Designing a minibinder against an OmpA-like domain

A glutamate on one of the target's strands lay at the center of the binding site, with a second glutamate and a loop phenylalanine nearby. The target was an OmpA-like domain-containing protein from Comamonadaceae, and the binder was a helical protein of 91 residues. All structures and changes in binding described here came from computation, and none was measured.

Target sequence: MIYFDYNSSEIKPEGVELIDAHARFLIANKTRQVSLEGHTDERGGREFNLALGQKRAEAVRTRMRLQGVTDIQMEAVSFGKEKPAAAGNDDAAHAQNRRAEINYAR

Starting binder sequence: MSEEDVERIIRLLRKIAERGNAGIARRAEKLIEVFERSRDLEEIWKAQKELNEEMMRYMKSENYDTSVVKPFEQLRPLVRRVISEELEAQQ

Folding the sequences together gives this model.
């Protein structure tokens, strides 16, 4: 998972390293499919959070494409705050929910 | 790609078309047409991408029918699997 700060879609340095590792795998395995799924914590409205989640997923997709991953291998979608990874509204739950998931097809 | 997978995908797309708005229905019907006719991988990928984008627009609306989400989430992995299997067959 790629984690984000509050209201940010910027990829942190440790996130760049993880994305690049996934990109190398996908480049070497051109039949593999990945879903890039953006999420937020529960604060804010549904529309804002769907847009922020989409920006997070697209940031990961854009980085992977720059590394050479082909468009047919990727999709980018957002769920905003609708699919939390952690229940609750404390700082730890918020940090876990501010994420982009890198999910491989079965 | 197996006919079982195609039939399941089409059933999910029909549910999505019934539960979504007109834009969702048009995108779902387009993907049905691709699966019924050409089954071309670029056409499948593009039609799924357009459905995803329309779904994101629909989910932003105040009145979207949340019941569309489950069949949409069941659909996406199946389509990705079909793309992967067809790419492998083309080796």
């Amino acid at each position: 998972m790629i984690y984000f700060d509050y209201n940010s879609s910027e990829i942190k340095p440790e996130g760049v390293e993880l994305i690049d590792a996934h990109a190398r795998f996908l480049i070497a395995n051109k039949t593999r499919q990945v879903s890039l799924e953006g999420h937020t914590d529960e604060r804010g409205g549904r529309e804002f959070n769907l847009a922020l989640g989409q920006k997070r997923a697209e940031a990961v997709r854009t980085r992977m494409r720059l590394q050479g991953v082909t468009d047919i291998q990727m999709e980018a979608v957002s769920f905003g705050k609708e699919k939390p990874a952690a229940a609750g509204n404390d700082d730890a739950a918020h940090a876990q929910n501010r994420r982009a998931e890198i999910n491989y097809a079965r | 790609m197996s006919e079982e997978d195609v039939e399941r995908i089409i059933r999910l797309l029909r549910k999505i078309a019934e539960r979504g708005n007109a834009g969702i229905a048009r995108r779902a019907e387009k993907l049905i047409e691709v699966f019924e006719r050409s089954r071309d991988l670029e056409e499948i990928w593009k039609a799924q991408k357009e459905l995803n984008e329309e779904m994101m627009r629909y989910m932003k609306s105040e009145n979207y029918d949340t019941s569309v989400v489950k069949p949409f989430e069941q659909l996406r992995p199946l389509v990705r699997r079909v793309i992967s299997e067809e790419l492998e067959a083309q080796q």

The starting binder met the target mainly through its third and fourth helices, with Asn52, Arg76 and Arg80 converging on that central glutamate, target Glu75. Each variant was made from the best design so far and compared with it. All substitutions were in the binder.

Variant 1. Glu62Asp and Tyr64Phe altered loop residues that respectively grazed and rested against target Arg46, while Arg81Lys altered one at the fringe of target Arg106. Carrying all three, the predicted complex appeared less stable than the starting one. Asp62 and Lys81 remained marginal, and Phe64 had no lasting contact. The missing tyrosine hydroxyl may have mattered, but its effect was not isolated.

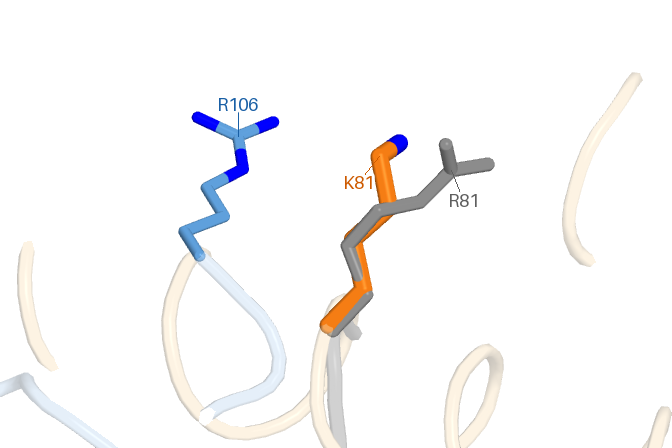
Arg81Lys near target Arg106, with the old side chain in gray, the new one in orange and the target in blue. Only one of the repeated predictions is pictured each time, with dashes for its possible hydrogen bonds; the discussion ignores those that don't recur across predictions.

Variant 2. Gln48Tyr, Met56Leu and Glu73Ala came together. Gln48 had brushed target Glu75, Met56 had lain against target Ser78, and Glu73 had touched target Phe79 and formed a salt bridge with target Lys83. The set amounted to a large downgrade in predicted binding. No reliable binding arrangement emerged, so the lost salt bridge was only one possible cause.

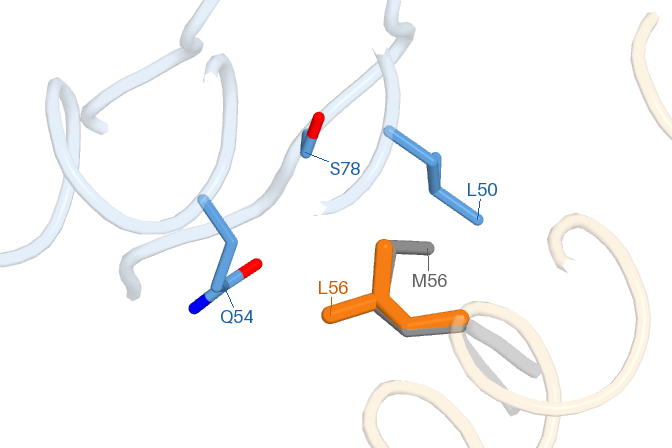
Met56Leu with target Leu50, Gln54 and Ser78.

Variant 3. Asn52His replaced a hydrogen-bond partner of target Glu75 that also touched target Val77. Glu62Arg changed the residue grazing target Arg46, and Ser84Gly removed a side chain from a position hydrogen-bonded to the target's Thr31 backbone. For binding, the variant was predicted to be far inferior to the starting design. It could not be placed with confidence. Crowding at 52, charge repulsion at 62 and a helix loosened by glycine were all plausible.

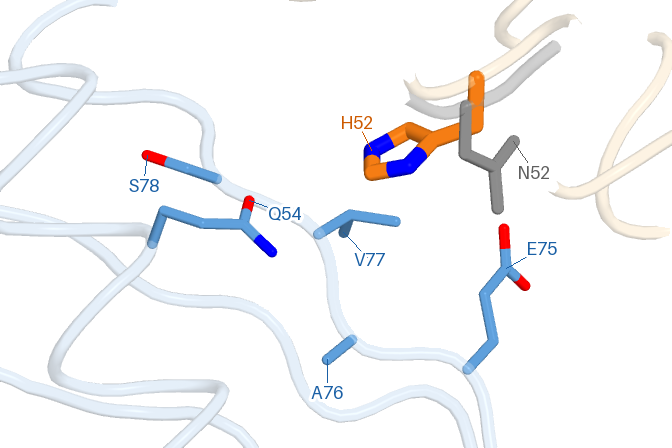
Asn52His with target Gln54, Glu75, Val77 and Ser78.

Variant 4. Asn52Tyr again changed the neighbor of target Glu75 and Val77. It came with Lys60Asp, at a contact with target Glu47 and Leu50, and Glu73Tyr, at the bridge to target Lys83. Together they seemed to hurt modelled binding badly, and the binder's position was uncertain. A ring may have been too bulky at 52, or Asp60 may have repelled target Glu47. Nothing was kept from these first variants.

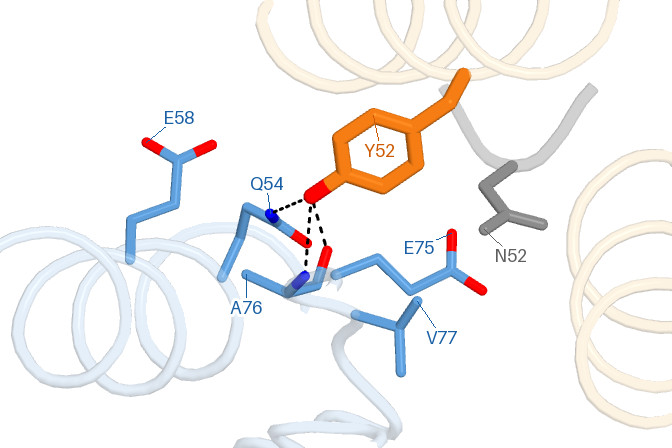
Asn52Tyr with target Gln54, Glu75 and Val77.

Variant 5. Met56Ile changed the residue against target Ser78, and Val82Ala shortened one with no regular target contact. With this pair, the computed complex appeared more stable than the starting one, and both were carried forward. Ile56 still met target Ser78, Ala82 stayed clear, and binder Met59 and Phe72 now reached target Phe79. The helices may have settled closer to that ring, though neither substitution could be credited alone.

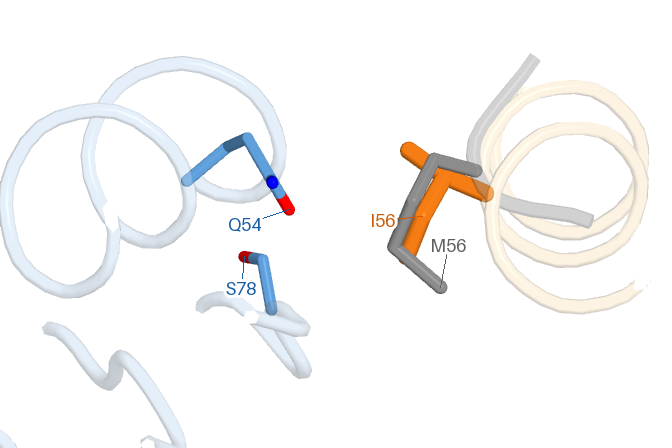
Met56Ile with target Gln54 and Ser78.

Variant 6. Phe72Glu, Arg80Met and Glu88Ser were combined. Phe72 had touched target Phe79, and Glu88 target Thr31. Arg80 had hydrogen-bonded to the target's Gln33 and Ile72 backbone while lying against its Glu75 and Ala105. The prediction was a severe downgrade, with no dependable placement of the binder. Charging a nonpolar contact and removing arginine's hydrogen bonds could each have contributed.

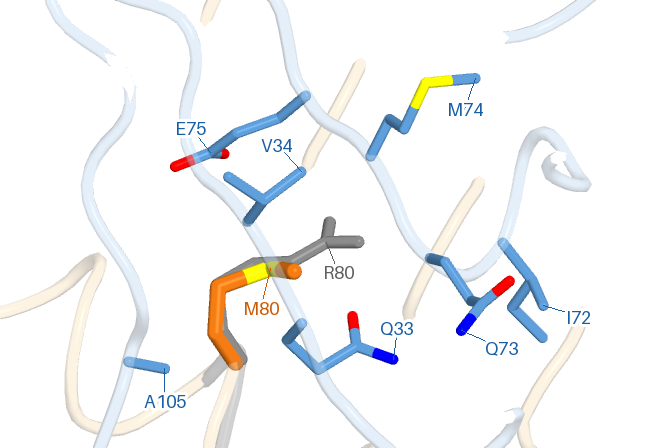
Arg80Met laid onto the earlier design's pose, with target Gln33, Ile72, Glu75 and Ala105.

Variant 7. Trp45Lys replaced a large ring that covered target Asp71 and Ile72 and hydrogen-bonded to the Asp71 backbone. In predicted binding, it left the binder far inferior to the best design so far. Lys45 touched target Ile72 and hydrogen-bonded to the backbone there and at Met74. Elsewhere, binder Ile56 left target Ser78, and binder Met59 and Phe72 left target Phe79. In this background, the exchange apparently disturbed packing well beyond its own site.

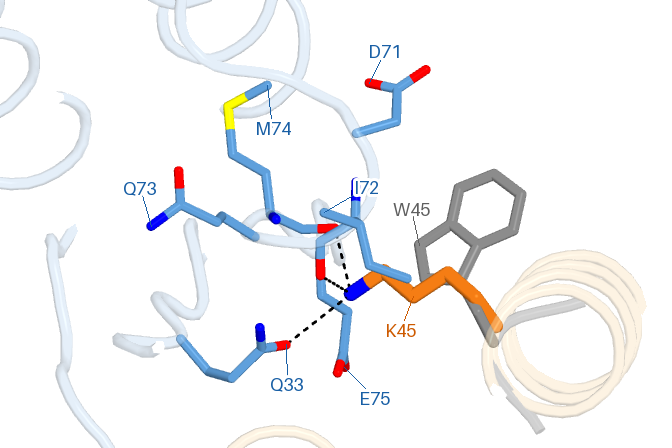
Trp45Lys with target Gln33, Asp71, Ile72 and Met74.

Variant 8. Arg76Gln removed a residue that formed salt bridges with target Glu37 and Glu75, hydrogen-bonded to target Ser35 and touched target Val77 and Phe79. Leu87Phe enlarged a contact with target Thr31. The pair seemed very harmful to predicted binding, and no trustworthy complex was obtained. Arg76Gln was the likelier cause, since shorter, neutral glutamine cannot balance the glutamates' charge.

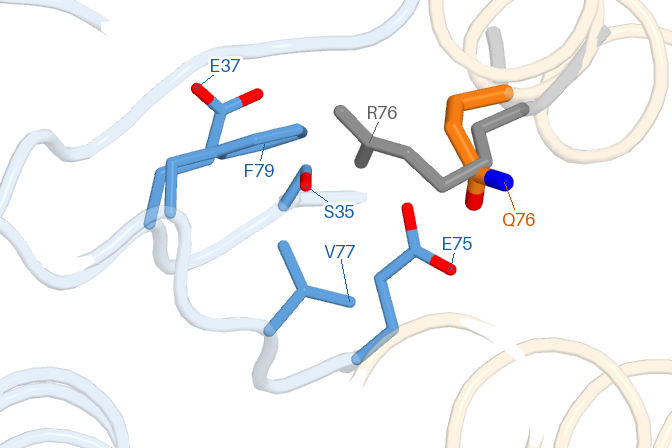
Arg76Gln laid onto the earlier design's pose, with target Ser35, Glu37, Glu75, Val77 and Phe79.

Variant 9. Ile56Gln put a polar side chain where isoleucine had rested on target Ser78. Carrying it, the modelled complex appeared much less stable than that of the best design so far. Gln56 gained a hydrogen bond to the target's Ser78 backbone, while binder Arg76 lost touch with target Val77. The new bond probably did not repay the cost of taking an amide out of water and giving up nonpolar packing.

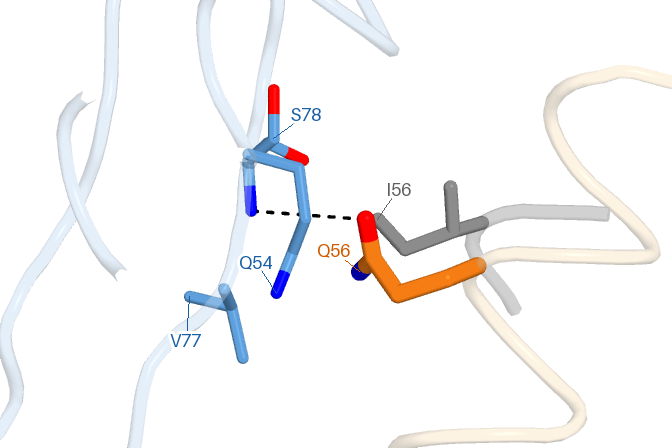
Ile56Gln with target Gln54, Val77 and Ser78.

Variant 10. Arg27Leu changed a second-helix residue with no persistent target contact. It was a downgrade to predicted binding. Leu27 also stayed away from the target, yet binder Ile56 and Met59 lost their respective contacts with target Ser78 and Phe79. The contacts did not explain how so remote a change acted.

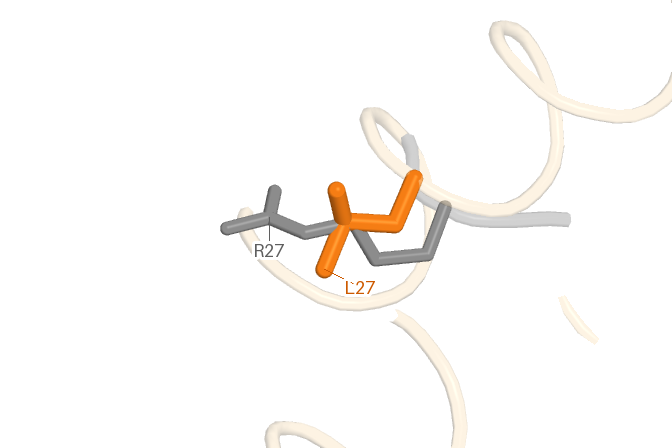
Arg27Leu, with no target residue close enough to be drawn.

Variant 11. Lys60Ala trimmed a long side chain that lay against target Glu47 and Leu50. It made the binder superior in predicted binding to the best design so far, and was kept. Ala60 touched only target Glu47. Binder Ile56 shifted from target Ser78 to Val77, and binder Phe72 left target Phe79. Lysine had formed no salt bridge with the glutamate, so a small, neutral, helix-favoring residue may have fitted at less cost.

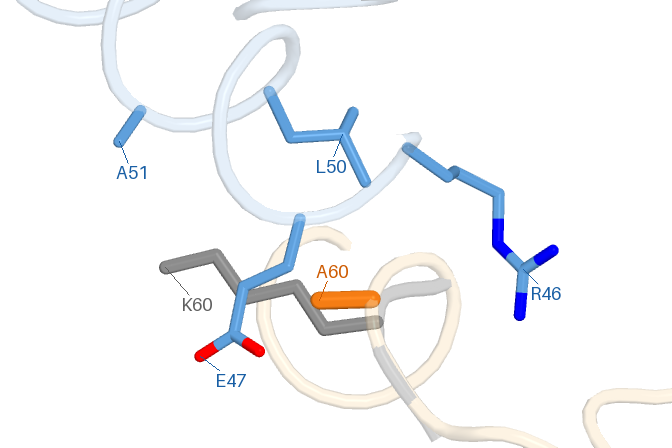
Lys60Ala with target Arg46, Glu47, Leu50 and Ala51.

Variant 12. Glu73Asn removed a charge that paired with target Lys83 but also sat near the like-charged target Glu37, at a position touching target Phe79. The substitution seemed to hurt computed binding. Asn73 kept only the Phe79 contact, and binder Met59 slipped off that ring. The salt bridge was presumably worth more than relief from the repulsion.

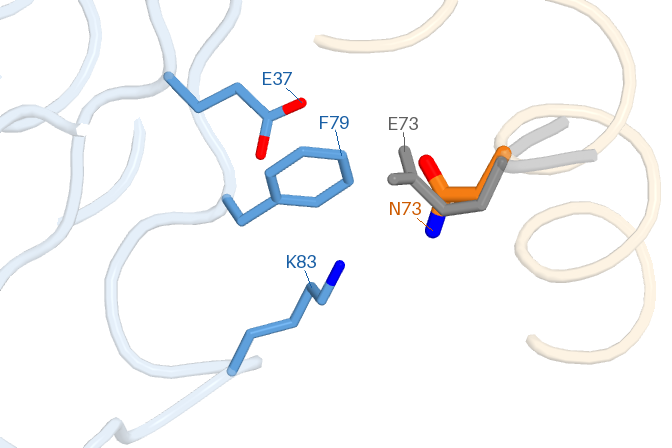
Glu73Asn with target Glu37, Phe79 and Lys83.

Variant 13. Leu41Ala and Val69Leu changed residues that only skimmed target Ile72 and Phe79, respectively. With them came Trp45Lys, where tryptophan had touched target Asp71 and Ile72 and hydrogen-bonded to the target's Asp71 and Met74 backbone. The predicted complex appeared more stable than that of the best design so far, and all three were carried forward. Lys45 made the same contacts as in variant 7 and added a hydrogen bond to target Gln33, while Ala41 remained marginal. Leu69 and binder Phe72 closed on target Phe79, binder Glu42 met target Ile72, and binder Glu88 hydrogen-bonded to target Thr31. Lysine's effect apparently depended on its surroundings, which now included Ala60 too. The longer Leu69 may have secured the Phe79 packing that lysine alone had disturbed.

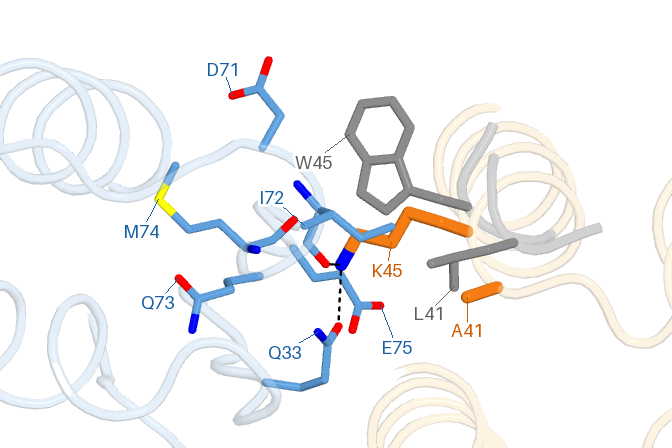
Trp45Lys and Leu41Ala with target Gln33, Asp71, Ile72 and Met74.

Variant 14. Arg80Ile replaced a residue that lay along target Gln33 and Ser35 and formed a salt bridge with target Glu75. This was a large downgrade to expected binding. Ile80 touched target Gln33 and Ala105, and small contacts appeared elsewhere, but the bridge was gone. As the methionine in variant 6 had hinted, a nonpolar side chain seemed a poor substitute beside this polar, acidic surface.

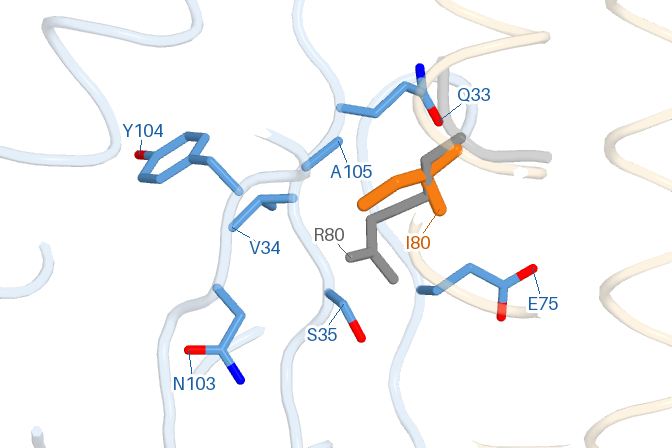
Arg80Ile with target Gln33, Ser35, Glu75 and Ala105.

Variant 15. Glu88Gln neutralized a residue that touched and hydrogen-bonded to target Thr31. In predicted binding, the variant was about on par with the best design so far, and it was not adopted. Gln88 preserved both interactions, which suggested that the charge mattered little opposite a neutral threonine.

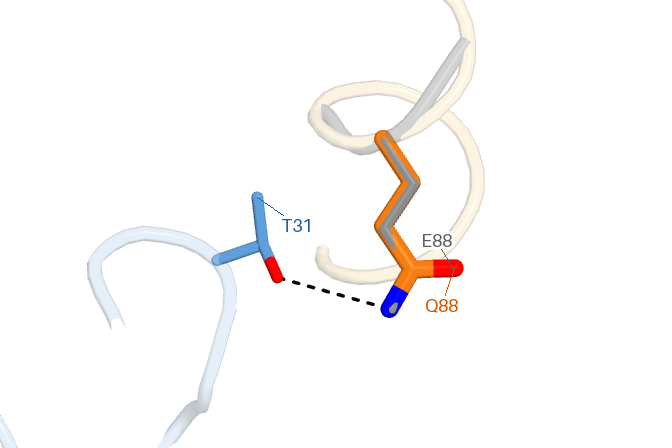
Glu88Gln with target Thr31.

Variant 16. Glu42Phe, Leu69Met and Leu87Phe changed residues resting on target Ile72, Phe79 and Thr31, respectively. Together they seemed to hurt predicted binding. Each kept its partner, and Phe87 also reached target Lys30 and Ile72. However, binder Phe72 left target Phe79, and binder Glu88 lost its hydrogen bond to target Thr31. The added bulk may have displaced better contacts, though no single substitution could be blamed.

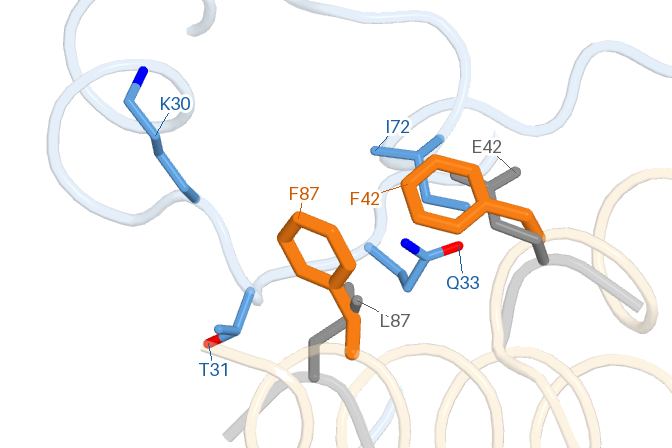
Leu87Phe and Glu42Phe with target Lys30, Thr31, Gln33 and Ile72.

Variant 17. Arg76Thr removed the partner of target Ser35, Glu37, Glu75 and Phe79. Ile83Ser changed a contact with target Gln33, and Ser84Leu a hydrogen-bond partner of the target's Thr31 backbone. Carrying these, the modelled complex appeared far less stable than that of the best design so far, and no convincing arrangement was found. This echoed variant 8 in implicating the loss of Arg76, although that residue was never changed alone.

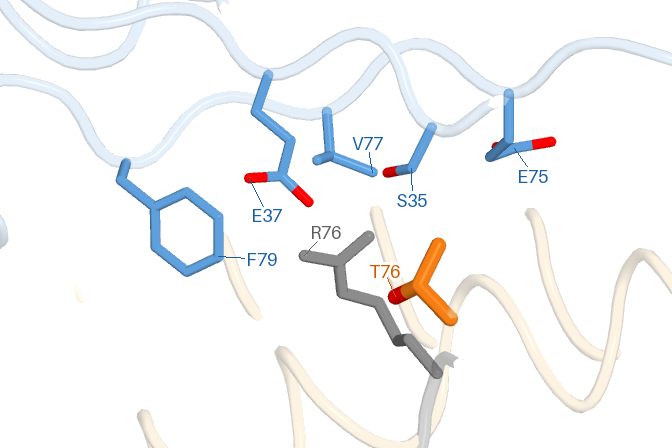
Arg76Thr with target Ser35, Glu37, Glu75, Val77 and Phe79.

The best design overall was variant 13, carrying Leu41Ala, Trp45Lys, Met56Ile, Lys60Ala, Val69Leu and Val82Ala. Its interface was modelled with confidence, and its predicted binding was far better than that of the starting design.

Final binder sequence: MSEEDVERIIRLLRKIAERGNAGIARRAEKLIEVFERSRDAEEIKKAQKELNEEMIRYMASENYDTSVLKPFEQLRPLVRRAISEELEAQQ

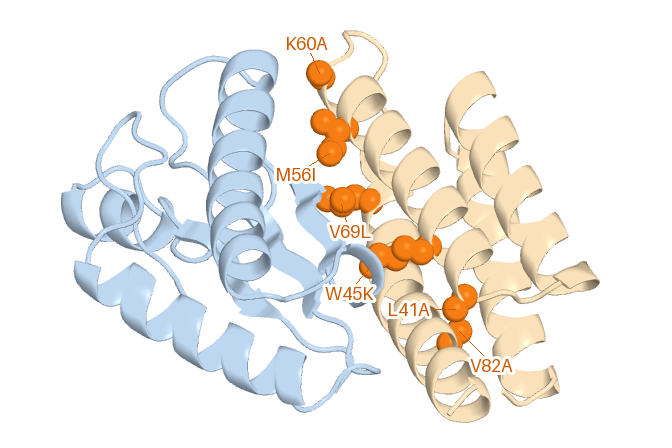
The final complex, with the target in pale blue, the binder in pale orange and side chains that differ from the start as orange spheres.

The predictions favored a binder that matched the target's charges. That meant arginines at binder positions 76 and 80 facing target Glu37 and Glu75, and a glutamate at 73 for target Lys83. The evidence was direct for 73 and 80, but came only from combined substitutions for 76 and for the compact Asn52 beside target Glu75. They also favored nonpolar cover for target Phe79, supplied by binder Met59, Leu69 and Phe72, along with a nonpolar residue at 56 and a small, neutral one at 60.

At the edges, binder Met59 and Ser61 made backbone hydrogen bonds to target Arg46, and binder Ile83, Ser84 and Leu87 held the target's Thr31 to Gln33 loop. Glutamate or glutamine served at 88, while lysine at 45 was favored only alongside other substitutions. The predictions argued against removing the central salt bridges, trading nonpolar packing at 56 for a hydrogen bond, or adding aromatic bulk on the assumption that more contact would mean a better binder.